# Fitting a Minibinder to a DUF488 Domain

The site on this DUF488 domain-containing protein mixes oily and aromatic side chains with charged, exposed loops. A binder must shield nonpolar surface from water without stranding charges or crowding its neighbors. Here a 63-residue, two-helix minibinder faces that problem. All complexes are computer models, and the binding outcomes are predicted from them, not measured.

Target sequence: MGIRIVRLGSERSPDEGPRIGTVRRPPRGVPRTEFARQNWYDLWYPNLAPSVETMKLGQQAGDAAKWQIFAKRFLAEMRQPDAARTIALLATLSHHANFSLGCYCQDESRCHRSILRTLLKDCQASILS

Starting binder: QPHSFSMNPAGVILEVRLRAAAWELRRAGRDEERADELEEMADELNEDAMDEAFARYYYGEDQ

Modelled complex:
Amino acid sequence: MGIRIVRLGSERSPDEGPRIGTVRRPPRGVPRTEFARQNWYDLWYPNLAPSVETMKLGQQAGDAAKWQIFAKRFLAEMRQPDAARTIALLATLSHHANFSLGCYCQDESRCHRSILRTLLKDCQASILS
Amino acid sequence: QPHSFSMNPAGVILEVRLRAAAWELRRAGRDEERADELEEMADELNEDAMDEAFARYYYGEDQ
């Protein structure tokens, strides 16, 4: 049992479980009724996504220094009580259920899902991929 | 967000648990009716929050 960190829209693993969209915006041009069928997500949880302001920094991050600024801002946002509690609870749940979470970016190393991976690991989550 | 009580930590954990249980039933190829029930319960938890968020995003902001 465990968590997969995925790119939203990617093919599902056979035992992936429900997919959490940790994003603030829906996929462009997709009716809400198609989100699950087209492998975007099964539930939406924006509280683990960067704020709009922080997301703009990540979209404009062309080098390592700008990425570090984004990551520092996002880490501060994830320290807020509700986000921190959700991360801790998901980490515990990962030992008793299969589920996934992710974001749209193709490259995980340039997406907040890479930071969520680290935060979940720090909370002793079972991370499968 | 002031309207994210269903998005609070307990609410999202319950939704994930319900959907994960339904997923396991379907993957095992049994209890489709039970899996449908669990998904309906999870949909009810999520429905108001999603509708509110998408109304703000798509339909303008009568706020």

Each design makes replacements in the running best, initially the starting binder. Replaced residues always belong to the binder, and the residues they touch belong to the target.

## Design 1

Methionine 7 to tyrosine, valine 12 to methionine, tryptophan 23 to leucine and methionine 50 to phenylalanine: what follows? Met7 touches target Trp44, Tyr45 and Pro46; Val12 touches Tyr45; Trp23, Arg12 and Gly17; and Met50, Arg32 and Trp44.

Result: Predicted binding is reduced, so the start stays the running best. Met12 and Phe50 reach additional partners, but Tyr7 keeps only target Tyr45 and loses its backbone hydrogen bond, while Leu23 keeps only Gly17. The losses may outweigh the gains.

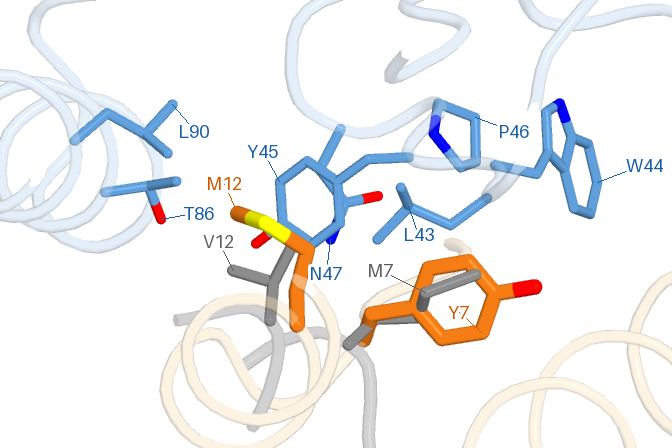
Methionine 7 to tyrosine and valine 12 to methionine near target Leu43, Tyr45 and Leu90, with old side chains gray, new ones orange and target residues blue. Dashes in these pictures mark polar contacts in a single prediction; the text follows the consensus of the predictions, so the two can differ.

## Design 2

Binder Arg27 grazes target Pro14 and Asp15, and Asn46 grazes Arg32 and Trp44. What comes of changing arginine 27 to histidine and asparagine 46 to leucine?

Result: The predicted effect is strongly negative, and no reliable complex emerges. Such light original contacts do not explain so large a loss.

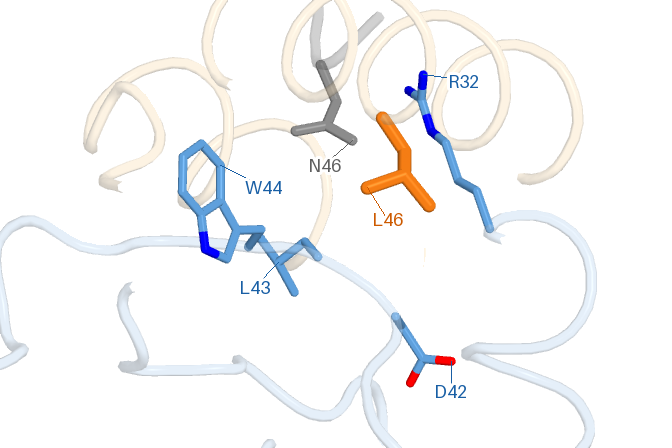
Asparagine 46 to leucine, overlaid on the earlier pose near target Arg32 and Trp44.

## Design 3

How does the binder fare with arginine 27 to lysine, glutamate 47 to leucine, alanine 53 to glycine and phenylalanine 54 to alanine? Arg27 brushes target Pro14 and Asp15, and Glu47 brushes Arg32. Ala53 rests on Trp44, and Phe54 on Pro26, Arg32 and Phe35.

Result: Predicted binding is reduced. Lys27 forms a salt bridge with target Asp15, but Leu47 and Gly53 make no lasting contact, and Ala54 only skims Trp44. Removing the ring probably costs packing, and glycine may loosen the second helix.

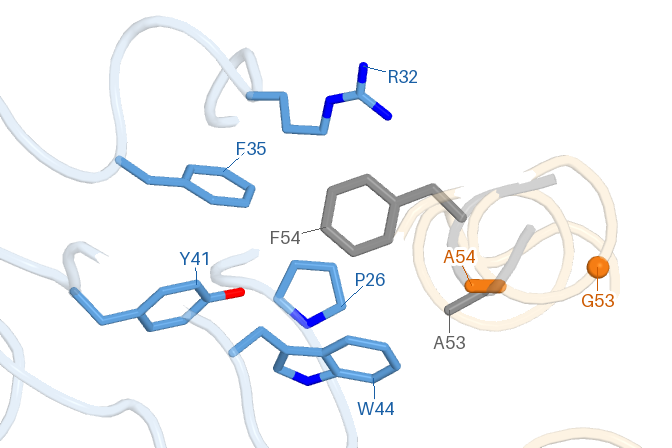
Phenylalanine 54 to alanine and alanine 53 to glycine near target Pro26, Phe35 and Trp44.

## Design 4

Binder Trp23 lies against target Arg12 and Gly17, while Tyr58 has no regular partner. What do tryptophan 23 to threonine and tyrosine 58 to methionine do?

Result: Predicted binding is sharply reduced, leaving the binder's placement uncertain. Threonine may be too small to cover the target loop, although Met58 could contribute.

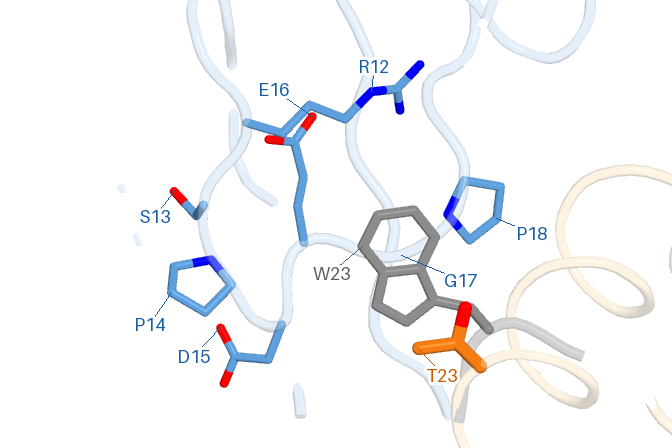
Tryptophan 23 to threonine, overlaid on the earlier pose near target Arg12 and Gly17.

## Design 5

What happens with valine 16 to threonine and arginine 27 to leucine? In the first helix, Val16 nestles among target Ile20, Leu93 and Phe99, and Arg27 lightly meets Pro14 and Asp15.

Result: The predicted effect is heavily negative, with no dependable binding arrangement. Threonine resembles valine in shape but would put a hydroxyl among oily groups, a plausible penalty that cannot be separated from losing Arg27.

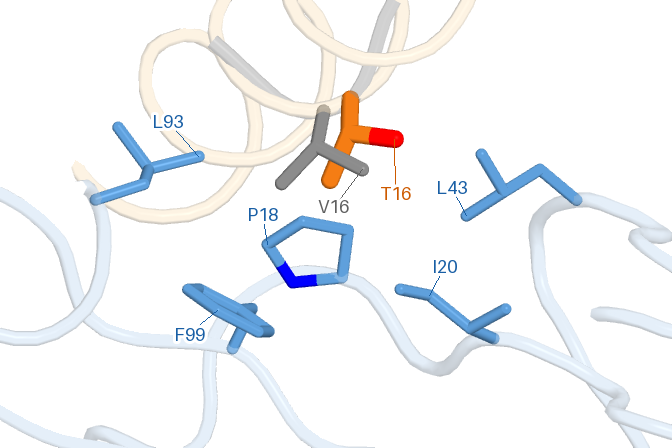
Valine 16 to threonine, overlaid on the earlier pose near target Ile20, Leu93 and Phe99.

## Design 6

Binder Arg19 contacts target Pro18, and Trp23 contacts Arg12 and Gly17. Ala49 skims Trp44, and Ala53 rests on it. What is the effect of arginine 19 to isoleucine, tryptophan 23 to leucine, alanine 49 to valine and alanine 53 to leucine?

Result: Predicted binding is greatly reduced, and the model cannot place the binder convincingly. The lost ring or crowding near target Trp44 might be responsible.

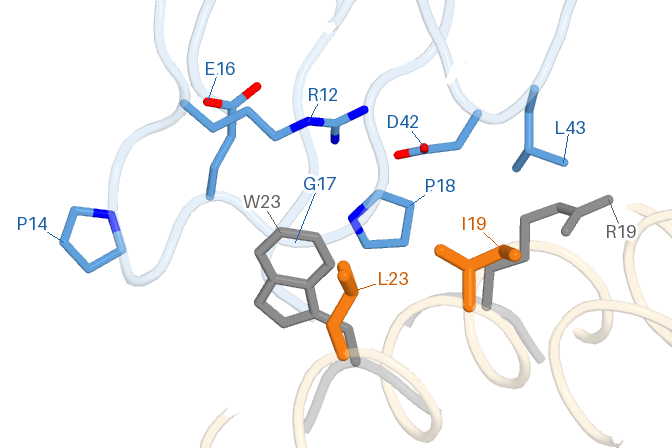
Tryptophan 23 to leucine and arginine 19 to isoleucine near target Gly17, Pro18 and Leu43.

## Design 7

What about tryptophan 23 to phenylalanine, glutamate 24 to arginine, arginine 27 to methionine and phenylalanine 54 to tryptophan? Trp23 covers target Arg12 and Gly17, Glu24 hydrogen-bonds to Asn98, Arg27 grazes Pro14 and Asp15, and Phe54 meets Pro26, Arg32 and Phe35.

Result: A large negative effect is predicted, with no trustworthy complex. Reversing a charge, removing another and resizing two rings leaves the cause unresolved.

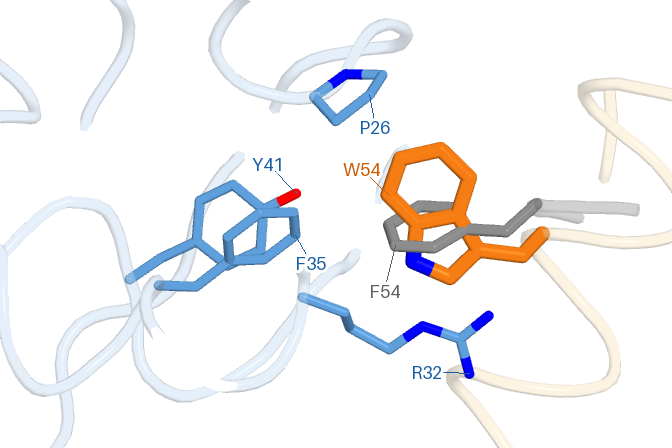
Phenylalanine 54 to tryptophan near target Pro26, Arg32 and Phe35.

## Design 8

Binder Val16 sits among target Ile20, Leu93 and Phe99, and Arg19 touches Pro18. How do valine 16 to isoleucine and arginine 19 to alanine affect the complex?

Result: Predicted binding is essentially unchanged, and neither replacement is kept. Both new residues retain the old partners. Isoleucine preserves the oily contact, and the charge at binder position 19 seems dispensable here.

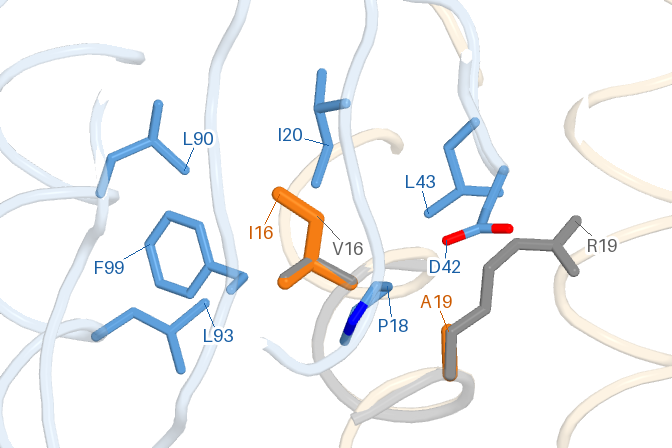
Valine 16 to isoleucine and arginine 19 to alanine near target Pro18, Ile20 and Phe99.

## Design 9

Where do glutamate 15 to leucine and alanine 20 to methionine lead? Glu15 leans on target Leu43, and Ala20 on Pro18.

Result: The predicted effect is negative. Leu15 still meets target Leu43, but Met20 only brushes Pro18, Ala97 and Asn98. The longer side chain may not fit where alanine sits close.

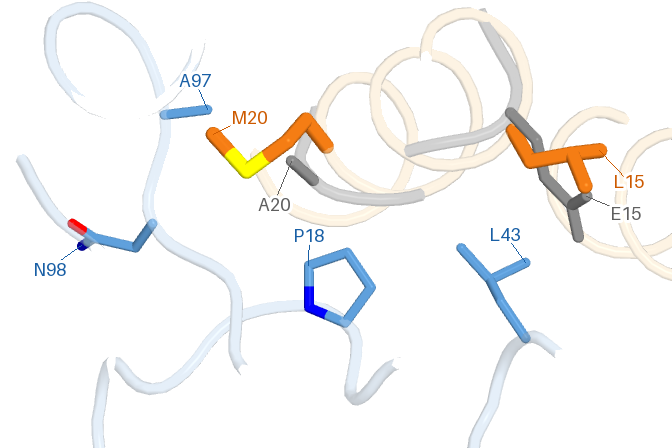
Alanine 20 to methionine and glutamate 15 to leucine near target Pro18, Leu43 and Asn98.

## Design 10

Binder Pro9 contacts target Asp82, Arg85 and Thr86, while Arg27 skims Pro14 and Asp15. What follows from proline 9 to alanine and arginine 27 to methionine?

Result: Predicted binding is much reduced. Ala9 loses target Asp82, Met27 finds no stable partner, and binder Trp23 slips off Gly17. Proline's rigidity may help seat the helix, but the missing arginine could matter as much.

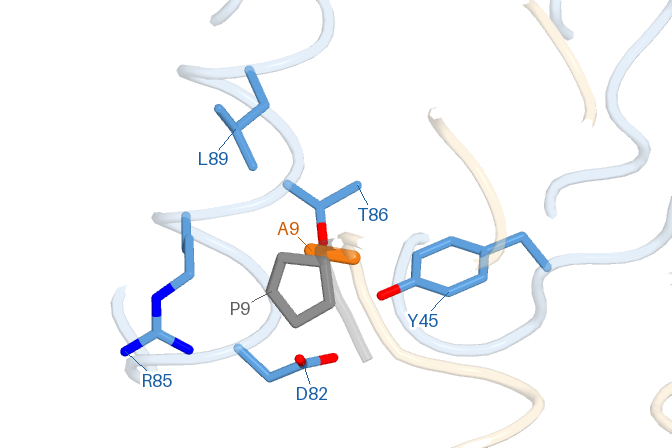
Proline 9 to alanine near target Asp82, Arg85 and Thr86.

## Design 11

What comes of serine 4 to glutamate, methionine 7 to isoleucine, valine 12 to phenylalanine and tryptophan 23 to phenylalanine? Ser4 has no regular partner, Met7 lies along target Trp44, Tyr45 and Pro46, Val12 touches Tyr45, and Trp23 meets Arg12 and Gly17.

Result: Predicted binding is improved, and all four replacements enter the running best. Glu4 forms a salt bridge with target Arg24 and a hydrogen bond to the Val52 backbone. Ile7 keeps methionine's neighbors and hydrogen-bonds through its backbone to Asn47. Phe12 spans Ile20, Leu43, Tyr45, Thr86 and Leu90, while Phe23 covers Gly17 and Pro18. Fuller nonpolar packing and the new charge pair probably share the credit.

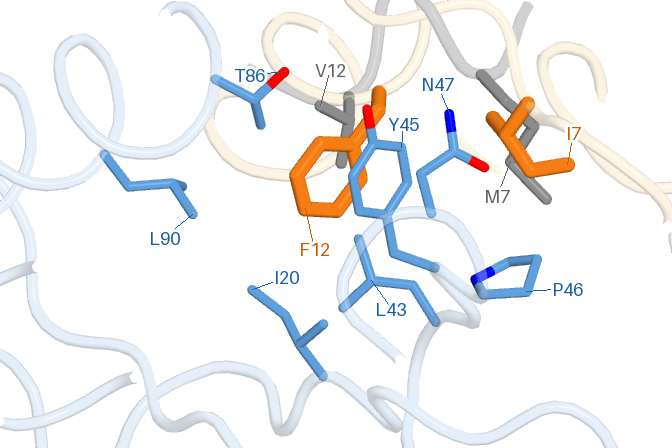
Methionine 7 to isoleucine and valine 12 to phenylalanine near target Ile20, Tyr45 and Leu90.

## Design 12

Binder Phe12 now spans the patch around target Tyr45, while Glu52 has no steady partner. What do phenylalanine 12 to valine and glutamate 52 to alanine do?

Result: The predicted effect is negative. Val12 reaches only target Tyr45, and binder Glu4 loses its hydrogen bond to Val52. Since Ala52 also stays clear of the target, the missing ring is the likelier cause.

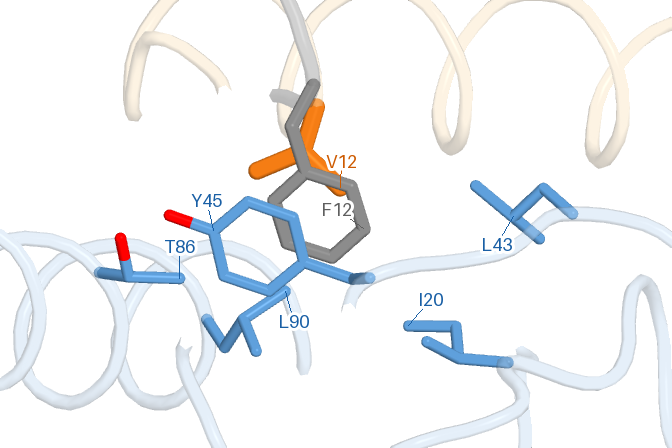
Phenylalanine 12 to valine near target Ile20, Leu43, Tyr45 and Leu90.

## Design 13

How does the binder respond to glutamate 15 to aspartate and alanine 20 to glutamate? The old residues touch target Leu43 and Pro18, respectively.

Result: Predicted binding is reduced. Asp15 keeps target Leu43, and Glu20 meets Pro18 and Ala97, neither of which offsets its charge. As in design 9, enlarging position 20 may be unfavorable, though position 15 changes both times.

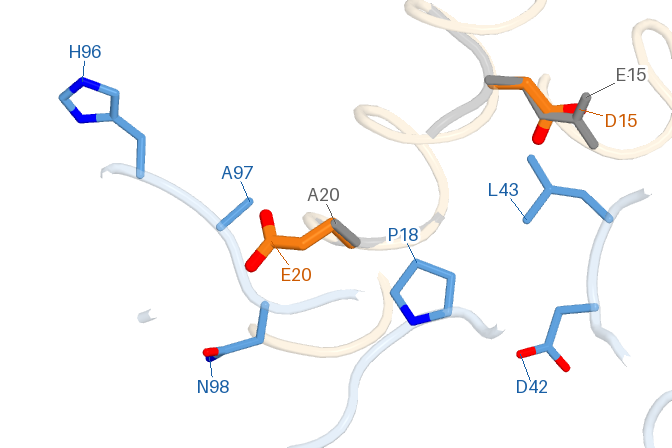
Alanine 20 to glutamate and glutamate 15 to aspartate near target Pro18, Leu43 and Ala97.

## Design 14

Binder Glu24 now only grazes target Asn98, as Glu47 does Arg32. What happens with glutamate 24 to aspartate and glutamate 47 to asparagine?

Result: Predicted binding stays about level, and the running best stands. Asp24 brushes target Met1 and Asn98, while Asn47 makes no lasting contact. These peripheral positions appear to tolerate modest polar changes.

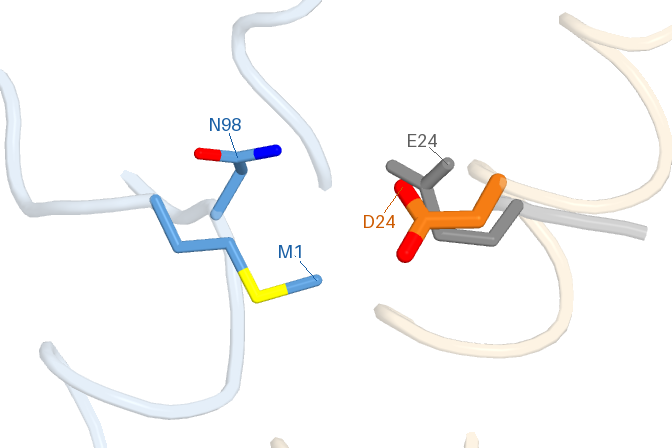
Glutamate 24 to aspartate near target Met1 and Asn98.

## Design 15

What is the effect of isoleucine 13 to glutamate, arginine 17 to isoleucine, arginine 19 to histidine and aspartate 51 to tryptophan? Ile13 rests on target Leu89 and Leu90, Arg17 on Leu93, and Arg19 on Pro18 and Leu43. Asp51 forms a salt bridge with Arg32.

Result: Predicted binding is severely reduced, and no convincing complex is found. Pressing a carboxylate against two leucines is a likely cost, though none of the four replacements is tested alone.

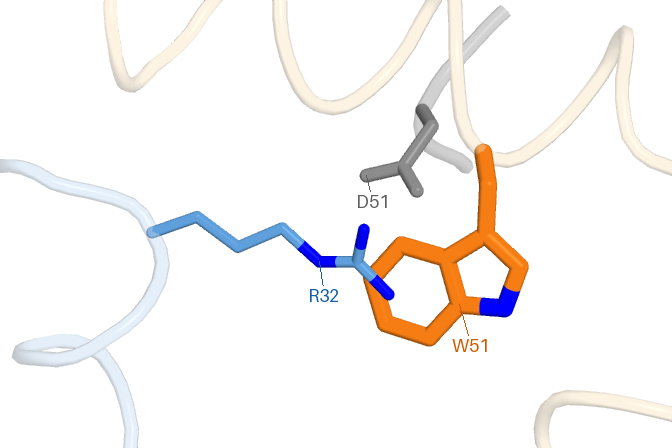
Aspartate 51 to tryptophan, overlaid on the earlier pose near target Arg32.

## Design 16

Binder Ser6 skims target Asn47, and Val16 contacts Ile20, Leu43, Leu93 and Phe99. How do serine 6 to glutamine and valine 16 to leucine fare?

Result: The predicted effect is positive, and both join the running best. Gln6 settles against target Asn47. Leu16 keeps Ile20, Leu43 and Phe99, while binder Ile13 shifts from Leu90 to Leu93. Glutamine's reach may help, as may leucine's shape and its greater comfort in a helix.

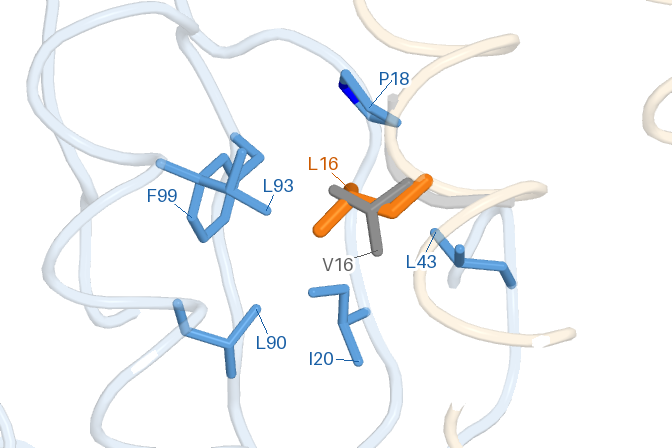
Valine 16 to leucine near target Ile20, Leu43, Leu93 and Phe99.

## Design 17

What follows from glutamate 15 to isoleucine and aspartate 51 to methionine? Glu15 lies against target Leu43, and Asp51 pairs with Arg32.

Result: Predicted binding is improved, so both are carried forward. Yet Ile15 only grazes target Leu43, and Met51 gives up the salt bridge without finding a partner. Elsewhere, binder Leu16 gains Pro18, while Phe12 loses Thr86 and Leu90. The contacts do not explain the gain, although removing a charge beside target Leu43 might help.

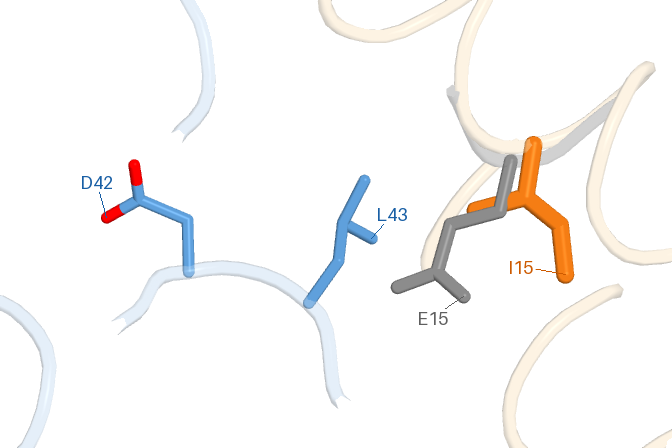
Glutamate 15 to isoleucine near target Asp42 and Leu43.

## Design 18

Binder Ile7 lines target Trp44, Tyr45 and Pro46, Phe23 covers Asp15 and Gly17, Arg27 meets Asp15, and Met50 rests on Trp44. What comes of isoleucine 7 to methionine, phenylalanine 23 to methionine, arginine 27 to histidine and methionine 50 to isoleucine?

Result: The predicted effect is strongly negative, and the binder's position becomes uncertain. Met7 is tolerated in the starting binder, so losing both the ring and the arginine beside target Asp15 seems more suspect.

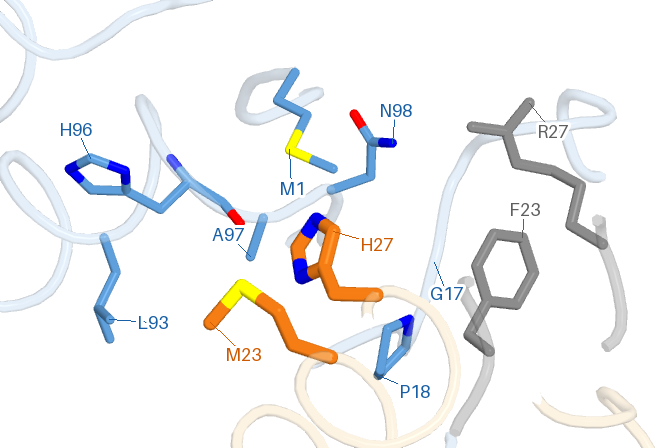
Phenylalanine 23 to methionine and arginine 27 to histidine, overlaid on the earlier pose near target Gly17, Pro18 and Asn98.

## Design 19

What do histidine 3 to lysine and arginine 17 to methionine do? His3 has no regular partner, and Arg17 leans on target Leu93.

Result: Predicted binding is practically unchanged, and neither is adopted. Lys3 stays free, and Met17 keeps target Leu93, suggesting that arginine's hydrocarbon stem supplies this contact.

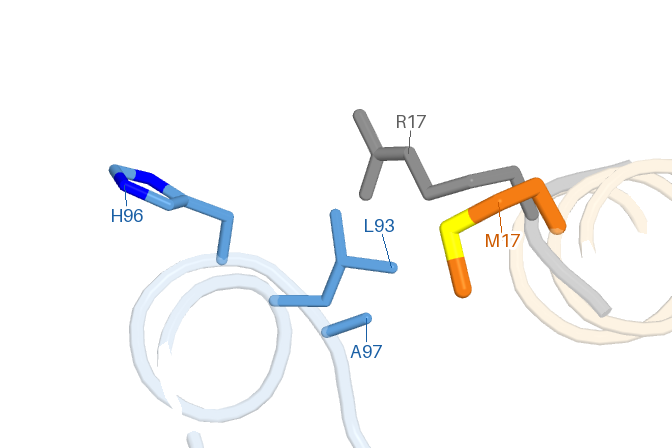
Arginine 17 to methionine near target Leu93, His96 and Ala97.

## What this target wants

The overall best is design 17, which accumulates the replacements of designs 11, 16 and 17. Its modeled interface is confident, and its predicted binding is greatly improved over the start.

Final binder: QPHEFQINPAGFILILRLRAAAFELRRAGRDEERADELEEMADELNEDAMMEAFARYYYGEDQ

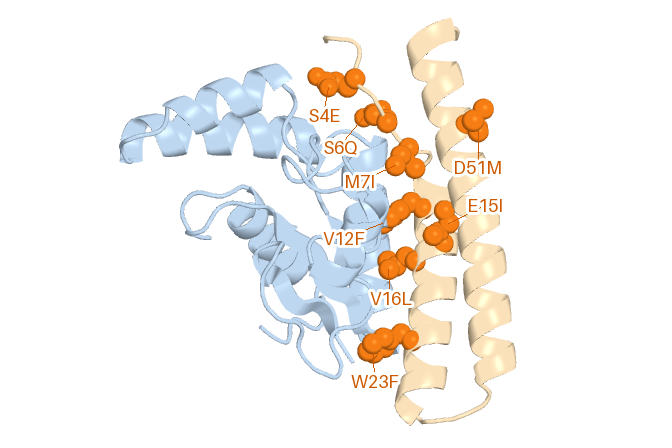
The whole final complex, with the target pale blue, the binder pale orange and side chains that differ from the start as orange spheres.

The predictions favor a nonpolar face on the binder's first helix: Phe12 against target Ile20, Leu43 and Tyr45, Ile13 against Leu89 and Leu90, and Leu16 against Ile20, Leu93 and Phe99. They also favor small Ala20 over target Pro18 and an aromatic ring at binder position 23 over Gly17.

In the binder's opening loop, the favored arrangement has acidic Glu4 paired with target Arg24, Phe5 and Ile7 against Trp44, and polar Gln6 beside Asn47. Binder Pro9 meets target Asp82, and Met50 adds second-helix packing on Trp44. Binder positions 17 and 19 appear not to need their charges, and the salt bridge from position 51 looks dispensable.

The predictions argue against polar side chains at binder positions 13 and 16, shrinking Phe12, enlarging Ala20 and removing the ring at 23. Every design that replaces binder Arg27, near target Asp15, also has reduced predicted binding. Because replacements always come in groups, each of these preferences remains an inference.